The target is ENY2, a transcription and mRNA export factor, from the dust mite family Pyroglyphidae. The site is a largely helical surface with both hydrophobic and charged side chains, and the binder is a nanobody.

Target sequence: MNITNIEDEESKFRRDAHRYLIESGERDRLVQILNDKLKTCEWHHNVSICCRELLSEIGVDNINFDSLVEHITPKAKDMVPNDVKSEMVNIIQTTLEKKFNVR

Starting nanobody: QVQLVESGGGLVQAGASLRLSCAASGSTAILDSGVFGWYRQAPGKQRELVAAIFAVNDGTNYADSVKGRFTISRDRAKNMVYLQMNSLKPEDTAVYYCNFMVFEGVRLVHSWGQGTQVTVSS

Computed backbone of the complex, before any changes:
């Protein structure tokens, strides 16, 4: 199976949507909405604990900034409450439907 | 937006002490949700993390080379972060940078100060 050919149209849409979100300022607006939602729950507290545990496990001497970002970003994403994830997906879908008329 | 201004660097003899200060400006909500760090960079070397303090619980982590000699601390009322450096060695000679890490959304971003020079002579 040629996975590259199957993904070309979806990959192009994802690139077009990503570029639109950045160039239109919608990405900044969506990030601001996410930040506001995360402030109303324990996300920052829990992620900070996770960061400190990670730093202790890896060791300060074995970590630099890029490595810290690489390790923590997926954990931070996974710690977002499911209701916040669902709401963000709905907001993103609504934003893209207005621009690209998709469902 | 977080701004950081370091002070307290200088030239000292081996065995001396220095206290570095970092004045942080930004909203209390942001400053209380992130991680302050002191990094250092010696000539020709990569910038390395020296000490970190986590705003959530004031927990700290240190590089092995400074454990027992350096102490990171925070004054929440003044939005100051300090690095007390005791028993300084020539190997501690570097530019020291205050750093603040915080999440924007789920992405970790950071702010840097301009750095303060610490020189330890024998």
């Amino acid at each position: 199976m040629n996975i590259t050919n199957i993904e070309d149209e979806e990959s192009k849409f994802r690139r077009d949507a990503h570029r639109y979100l950045i160039e239109s300022g919608e990405r900044d607006r969506l990030v601001q909405i996410l930040n506001d939602k995360l402030k109303t729950c324990e996300w920052h507290h829990n992620v900070s604990i996770c960061c400190r545990e990670l730093l202790s496990e890896i060791g300060v001497d074995n970590i630099n900034f890029d490595s810290l970002v690489e390790h923590i970003t997926p954990k931070a994403k996974d710690m977002v409450p499911n209701d916040v994830k669902s709401e963000m997906v709905n907001i993103i879908q609504t934003t893209l439907e207005k621009k690209f008329n998709v469902r | 937006q977080v701004q950081l201004v370091e002070s307290g660097g200088g030239l000292v003899q081996a065995g001396a002490s220095l206290r570095l200060s970092c004045a942080a400006s930004g909203s209390t909500a942001i400053l209380d949700s992130g991680v302050f760090g002191w990094y250092r960079q010696a000539p020709g070397k990569q910038r390395e993390l020296v000490a970190a303090i986590f705003a959530v619980n004031d927990g700290t982590n240190y590089a092995d080379s400074v454990k027992g000699r350096f102490t990171i601390s925070r004054d929440r009322a003044k939005n100051m972060v300090y690095l007390q450096m005791n028993s300084l060695k020539p190997e501690d000679t570097a530019v020291y940078y205050c750093n603040f890490m915080v999440f924007e959304g789920v992405r970790l971003v950071h702010s840097w100060g301009q750095g303060t020079q610490v020189t330890v002579s024998s």

All structures and binding effects here are computed predictions, not laboratory measurements. Residues are numbered sequentially along each chain, without an antibody numbering scheme. Each round mutates the working design, meaning the best binder so far, and is judged against it.

## Round 1

What is the predicted effect of N61H/G105Y on binding?

Result: Impaired binding. In CDR2, binder N61 hydrogen-bonds to target S56 and rests against L55, while the backbone of G105 in CDR3 bonds to target N35. Rings may be too bulky at either position, but the variant has no reliable pose to show this.

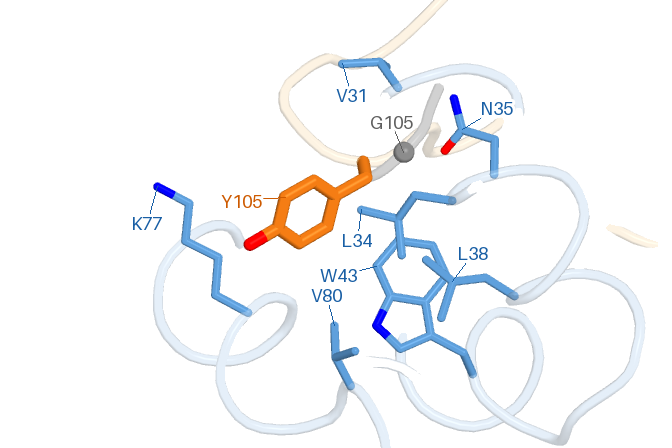
G105Y near target N35, L38 and W43, with the old side chain in gray, the new in orange and target residues in blue. In every panel, a dashed line is a polar contact in that particular model; a bond that most other predictions lack is treated as absent in the text.

## Round 2

Which is expected to bind more tightly, S33W/F54I/N61G/V106I or the working design?

Result: The working design, by a wide margin. Binder F54 lies against target C51, R52 and L55, and isoleucine lacks its flat ring. Glycine removes the side chain of binder N61. Either loss could matter, but four mutations and an uncertain pose leave the cause open.

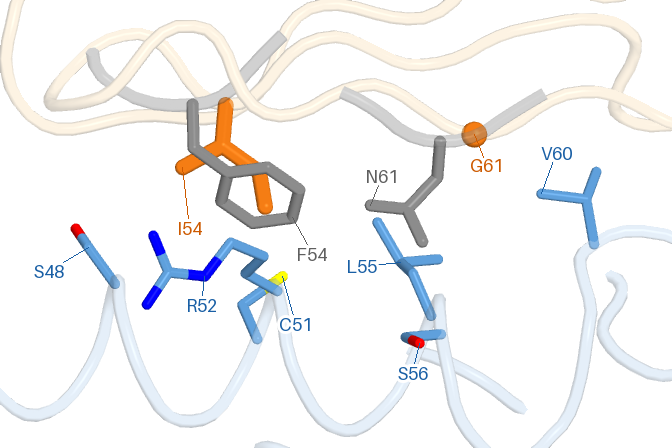
F54I and N61G beside target C51, R52, L55 and S56.

## Round 3

Is G59S/E104D predicted to be a stronger or weaker binder?

Result: Weaker. Binder G59 only grazes target R52, and binder E104 only grazes target V31 and N35. Such light contacts do not explain the loss, and the variant cannot be placed with confidence.

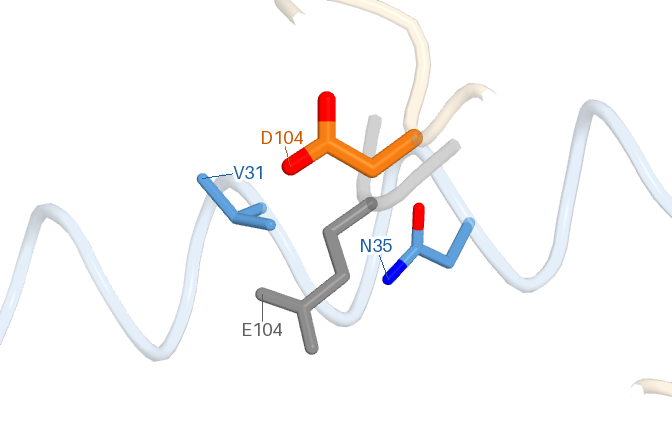
E104D near target V31 and N35, with the variant laid onto the earlier pose.

## Round 4

Should we expect S33N/F54L/F103L/H110R to bind worse than the working design?

Result: Yes, it is predicted to be worse. Two binder phenylalanines shrink at once, including F103, which sits among target W43, V47, I72 and A76. Arginine also brings a charge to where binder H110 meets target F65. Poorer hydrophobic packing is plausible, though no dependable pose confirms it.

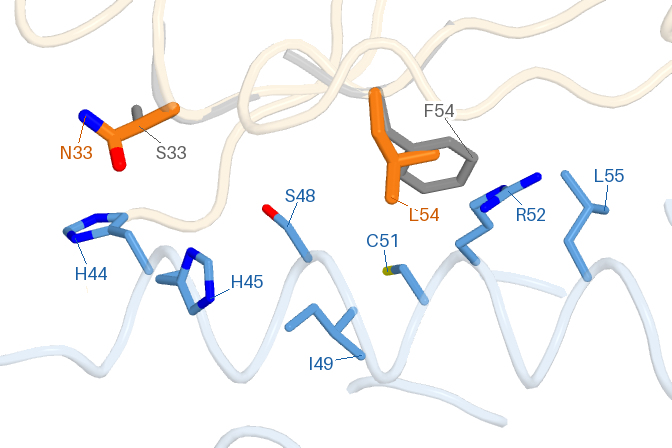
F54L and S33N near target H44, C51, R52 and L55, with the variant laid onto the earlier pose.

## Round 5

Is S33V/N61H/L108E/H110F predicted to bind more strongly?

Result: No, it appears to bind far more weakly. Binder L108 touches target V69 and I72, unpromising neighbours for a charged glutamate. N61H also returns from round 1. With the pose unresolved, neither can be singled out.

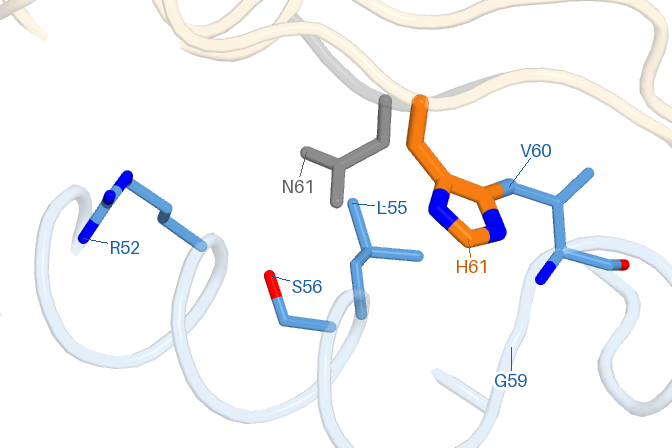
N61H beside target R52, L55 and S56.

## Round 6

How does F54L/N61V change predicted binding?

Result: It impairs it severely, leaving no trustworthy pose. Both binder positions originally lean on target L55. The replacements are hydrophobic, but leucine has no ring and valine's side chain cannot hydrogen-bond to target S56, so hydrophobicity alone seems insufficient here.

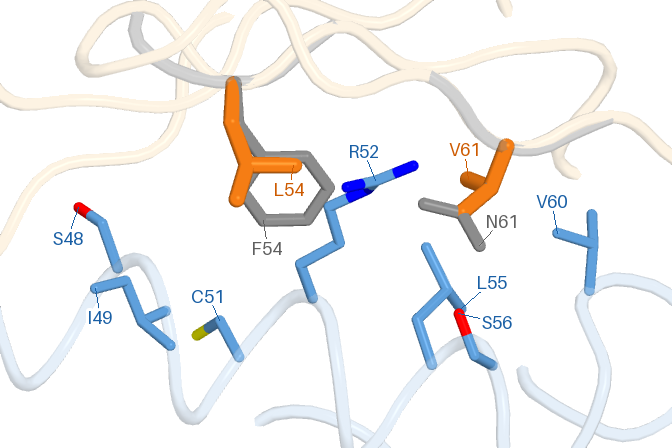
F54L and N61V near target R52, L55 and S56, with the variant laid onto the earlier pose.

## Round 7

Between F54D/H110W and the working design, which has the tighter predicted binding?

Result: The working design. Aspartate might seem a partner for target R52, but it gives up the ring that also covers target C51 and L55. Tryptophan adds bulk by target F65. The variant's placement is too uncertain to separate these effects.

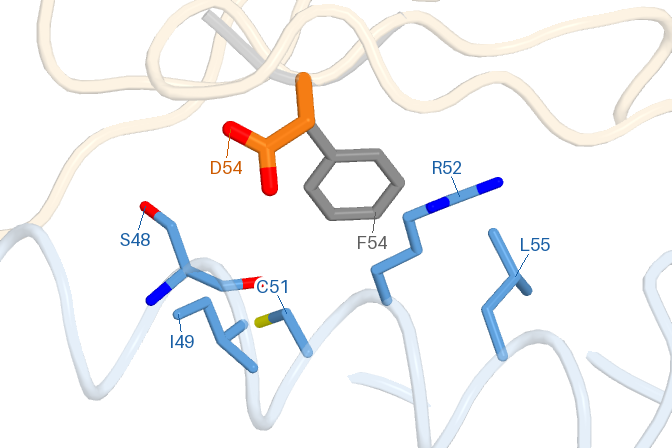
F54D near target C51, R52 and L55, with the variant laid onto the earlier pose.

## Round 8

Should S33P/T60Y/G105R/V106L come out stronger or weaker in the prediction?

Result: Much weaker, with no convincing pose. Binder T60 and G105 use their backbones to bond to target R52 and N35, and binder V106 nestles against target W43 and K77. Larger side chains, or the rigid proline in CDR1, could disturb the loop shapes these contacts need.

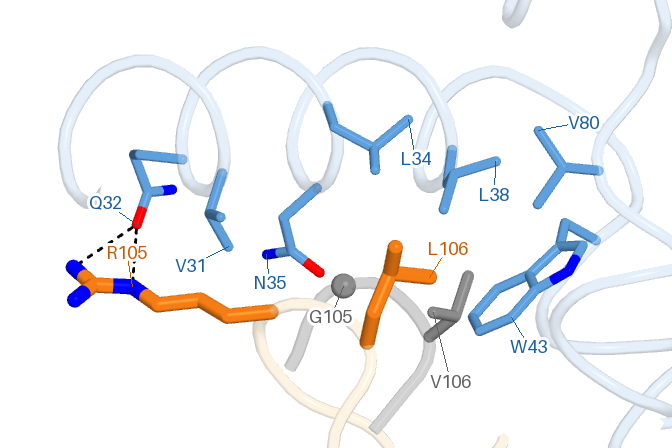
V106L and G105R near target N35, L38 and W43.

## Round 9

Would E104H be expected to bind worse than the working design?

Result: No, the prediction is about the same. The glutamate brushes target V31 and N35, whereas histidine packs against V31. The closer contact brings no evident benefit, suggesting that this position contributes little. The starting nanobody remains the working design.

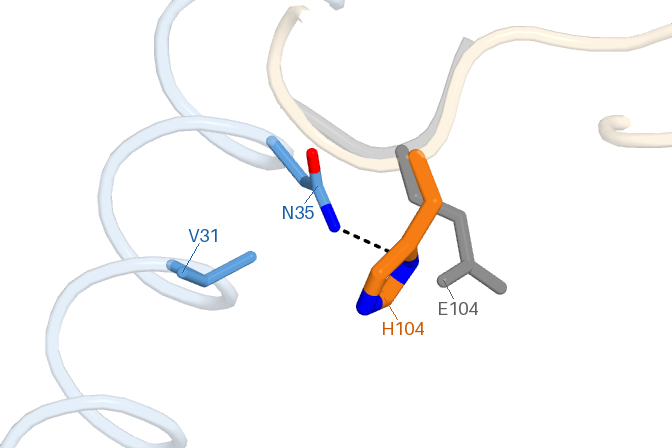
E104H beside target V31 and N35.

## Round 10

Does F54Y strengthen predicted binding?

Result: No, it appears to weaken it. Tyrosine keeps the ring and adds only a hydroxyl, yet the variant has no well-defined pose. The spot formed by target C51, R52 and L55 may lack room or a hydrogen-bond partner for that group.

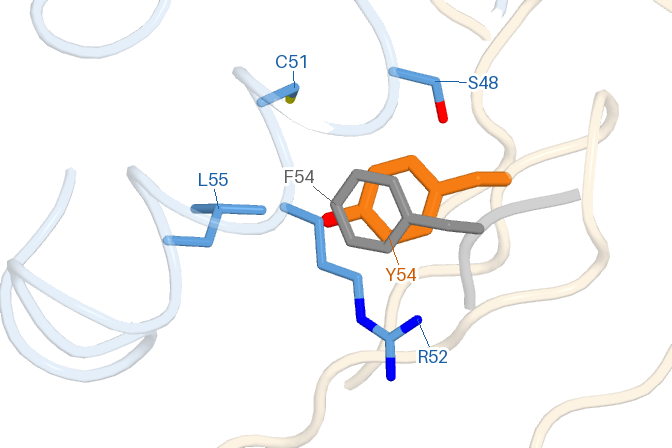
F54Y among target S48, C51, R52 and L55.

## Round 11

What binding outcome is predicted for F103R/G105Q?

Result: Essentially unchanged binding, but in a different pose. Binder R103 leaves the hydrophobic patch around target W43, forming a salt bridge with target E53 and both packing against C50 and bonding to its backbone. Binder Q105 has no lasting contact, so the bond to target N35 is gone. The tie therefore does not show that arginine suits the original patch, and the variant is not kept.

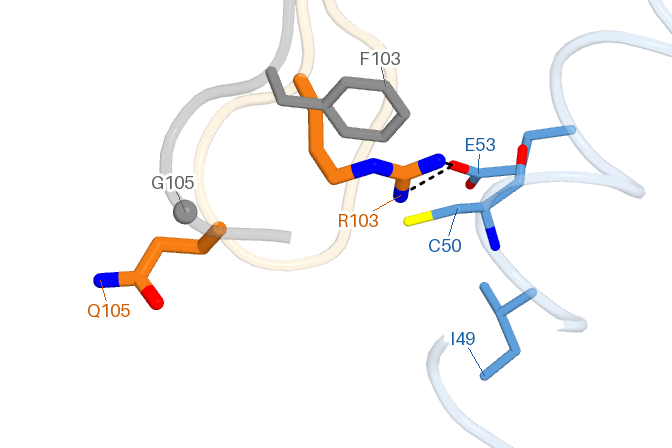
F103R and G105Q with target I49, C50 and E53, the old binder laid onto the new pose.

## Round 12

Which should bind more tightly in the model, F54L or the working design?

Result: The working design, by far. This isolates a mutation from rounds 4 and 6, and it alone is enough to lose a reliable pose. Together with F54Y, it suggests that target C51, R52 and L55 favor phenylalanine's particular shape.

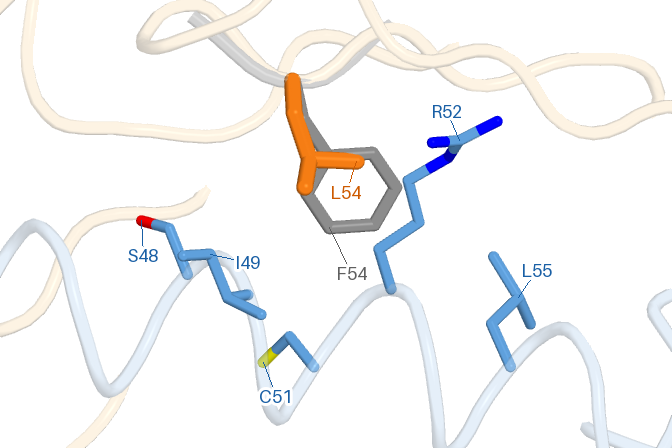
F54L near target C51, R52 and L55, with the variant laid onto the earlier pose.

## Round 13

Is F54G/R107K a stronger or weaker binder by prediction?

Result: Weaker, and its pose is uncertain. Glycine removes the binder's ring at 54 entirely, consistent with the earlier losses there. Binder R107 lies near the like-charged target R27, and lysine keeps that positive charge, so any repulsion probably remains.

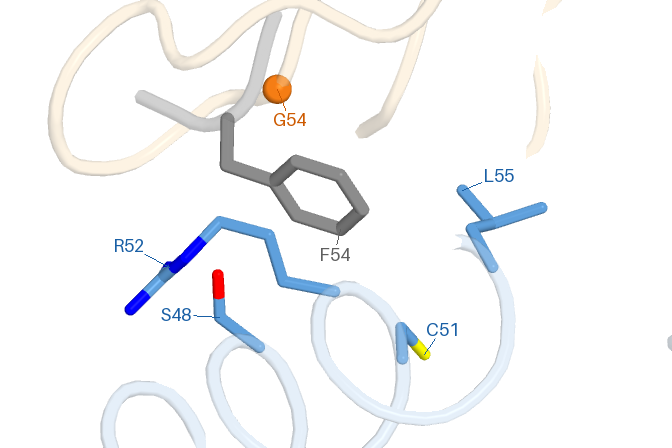
F54G beside target C51, R52 and L55.

## Round 14

Should we expect S33F/G59Q/R107E/H110M to bind worse?

Result: No, it is predicted to bind better and becomes the working design. Binder F33 packs against target H44, which serine hardly reached. Binder Q59 lies along target R52 and hydrogen-bonds to it, and binder N61 gains a bond to R52 too.

Reversing the charge at binder 107 trades a likely repulsion from target R27 for a salt bridge with target K77. Binder M110 keeps histidine's contact with target F65. Several of these changes could help, so the credit belongs to the set.

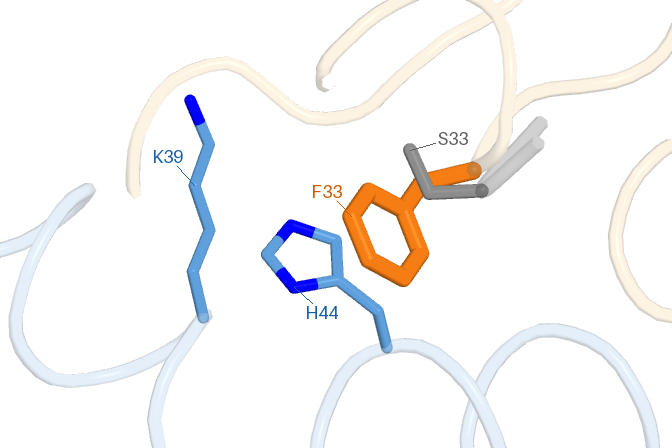
S33F beside target K39 and H44.

## Round 15

Is F33L predicted to tighten binding further?

Result: Yes, it appears to bind more strongly, and L33 is carried forward. Leucine keeps the contact with target H44 and adds one with target K39, perhaps fitting between them better than a rigid ring. Elsewhere, binder F54 gains contact with target S48, while binder Y39 loses its packing on target F65.

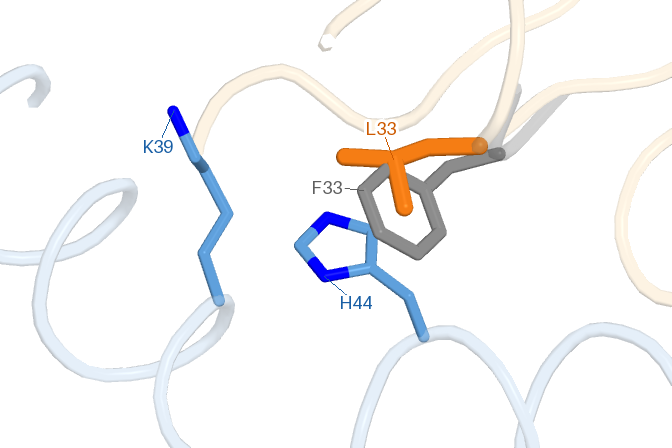
F33L beside target K39 and H44.

## Round 16

What does N61Y/E104T/V106E/L108Y do to predicted binding?

Result: It greatly impairs it. Binder N61 now bonds to both target R52 and S56, which tyrosine is unlikely to reproduce. Binder V106 and L108 also give up their aliphatic side chains beside target K77 and V69. No credible pose emerges to show which change matters.

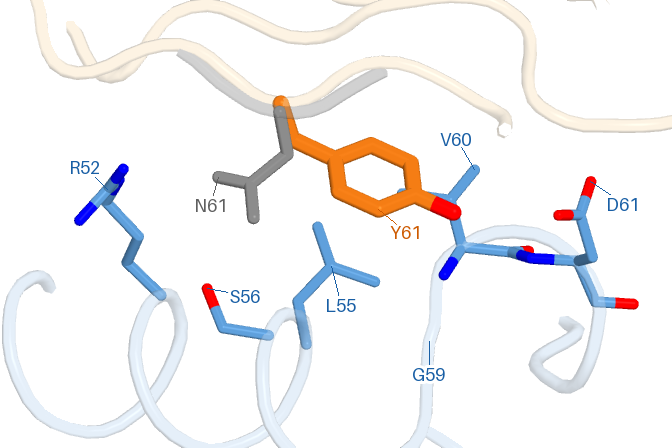
N61Y near target R52, L55 and S56, with the variant laid onto the earlier pose.

## Round 17

Which is the tighter predicted binder, F103L or the working design?

Result: The working design, by a large margin. Phenylalanine spans target W43, V47, I72 and A76. The leucine variant has no secure pose, probably because the smaller side chain cannot fill this patch. Round 4 combined F103L with F54L yet fell less far, a reminder that these predicted effects do not simply add.

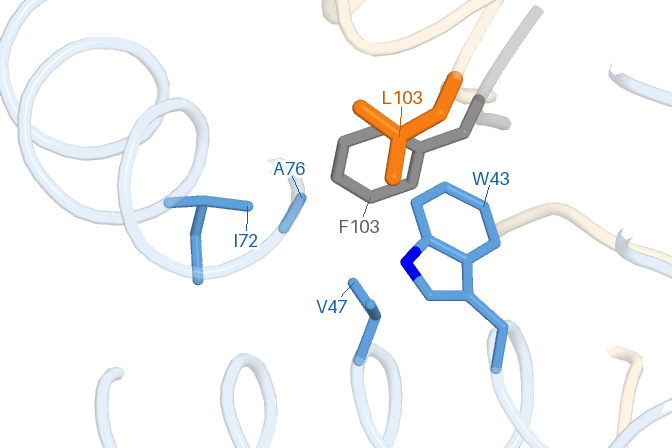
F103L among target W43, V47, I72 and A76.

## Round 18

Is A29S/L108A expected to be stronger or weaker than the working design?

Result: Stronger in the prediction, and both mutations are kept. Binder S29 just reaches target K39, where alanine had no stable contact, and binder A108 still touches target V69 despite its size.

Elsewhere, binder V56 and V106 regain packing on target H45 and W43 respectively, and the backbone of binder F103 bonds to target H44. Binder M101 loses contact with target L68. The smaller side chain may let CDR3 settle differently, but neither mutation is tested alone.

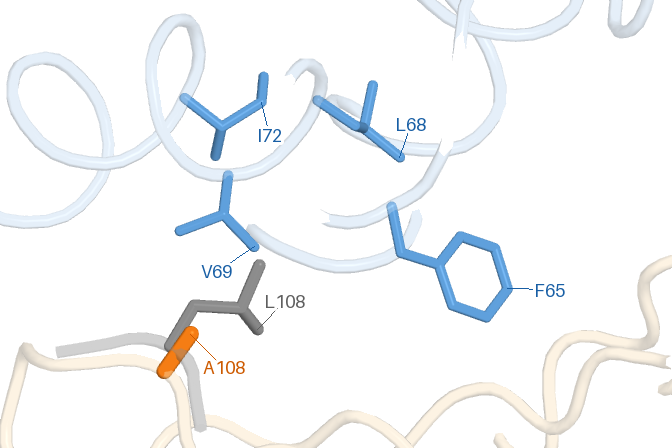
L108A near target F65, L68, V69 and I72.

## What this target favors

The best design is the one from round 18, carrying A29S/S33L/G59Q/R107E/L108A/H110M. It is predicted to bind far better than the start, with a moderately confident interface.

Final nanobody: QVQLVESGGGLVQAGASLRLSCAASGSTSILDLGVFGWYRQAPGKQRELVAAIFAVNDQTNYADSVKGRFTISRDRAKNMVYLQMNSLKPEDTAVYYCNFMVFEGVEAVMSWGQGTQVTVSS

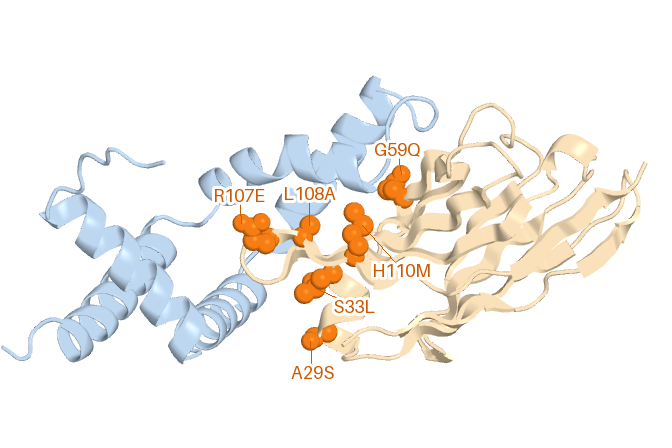
The final complex, with the target in pale blue, the binder in pale orange and the side chains that differ from the start as orange spheres.

The predictions favor two phenylalanines as anchors: binder F54 against target S48, C51, R52 and L55, and binder F103 against target W43, V47 and I72. Target F65 is a further hydrophobic centre, surrounded by binder residues that include V35, Y39, L49, M101 and M110.

Around these, leucine is preferred to phenylalanine at binder 33, beside target K39 and H44. The favored polar residues are binder N61 by target S56, Q59 by target R52 and E107 opposite target K77, while alanine suffices at binder 108. These four are supported only by combined mutations.

The clearest things to avoid are leucine at either anchor and tyrosine at binder 54. Every variant that replaces binder N61 or V106 also loses ground, and every replacement of G105 comes with a lost or altered pose, though always alongside other mutations. The predictions favor preserving the two rings and those loop residues while adjusting fit and charge around them.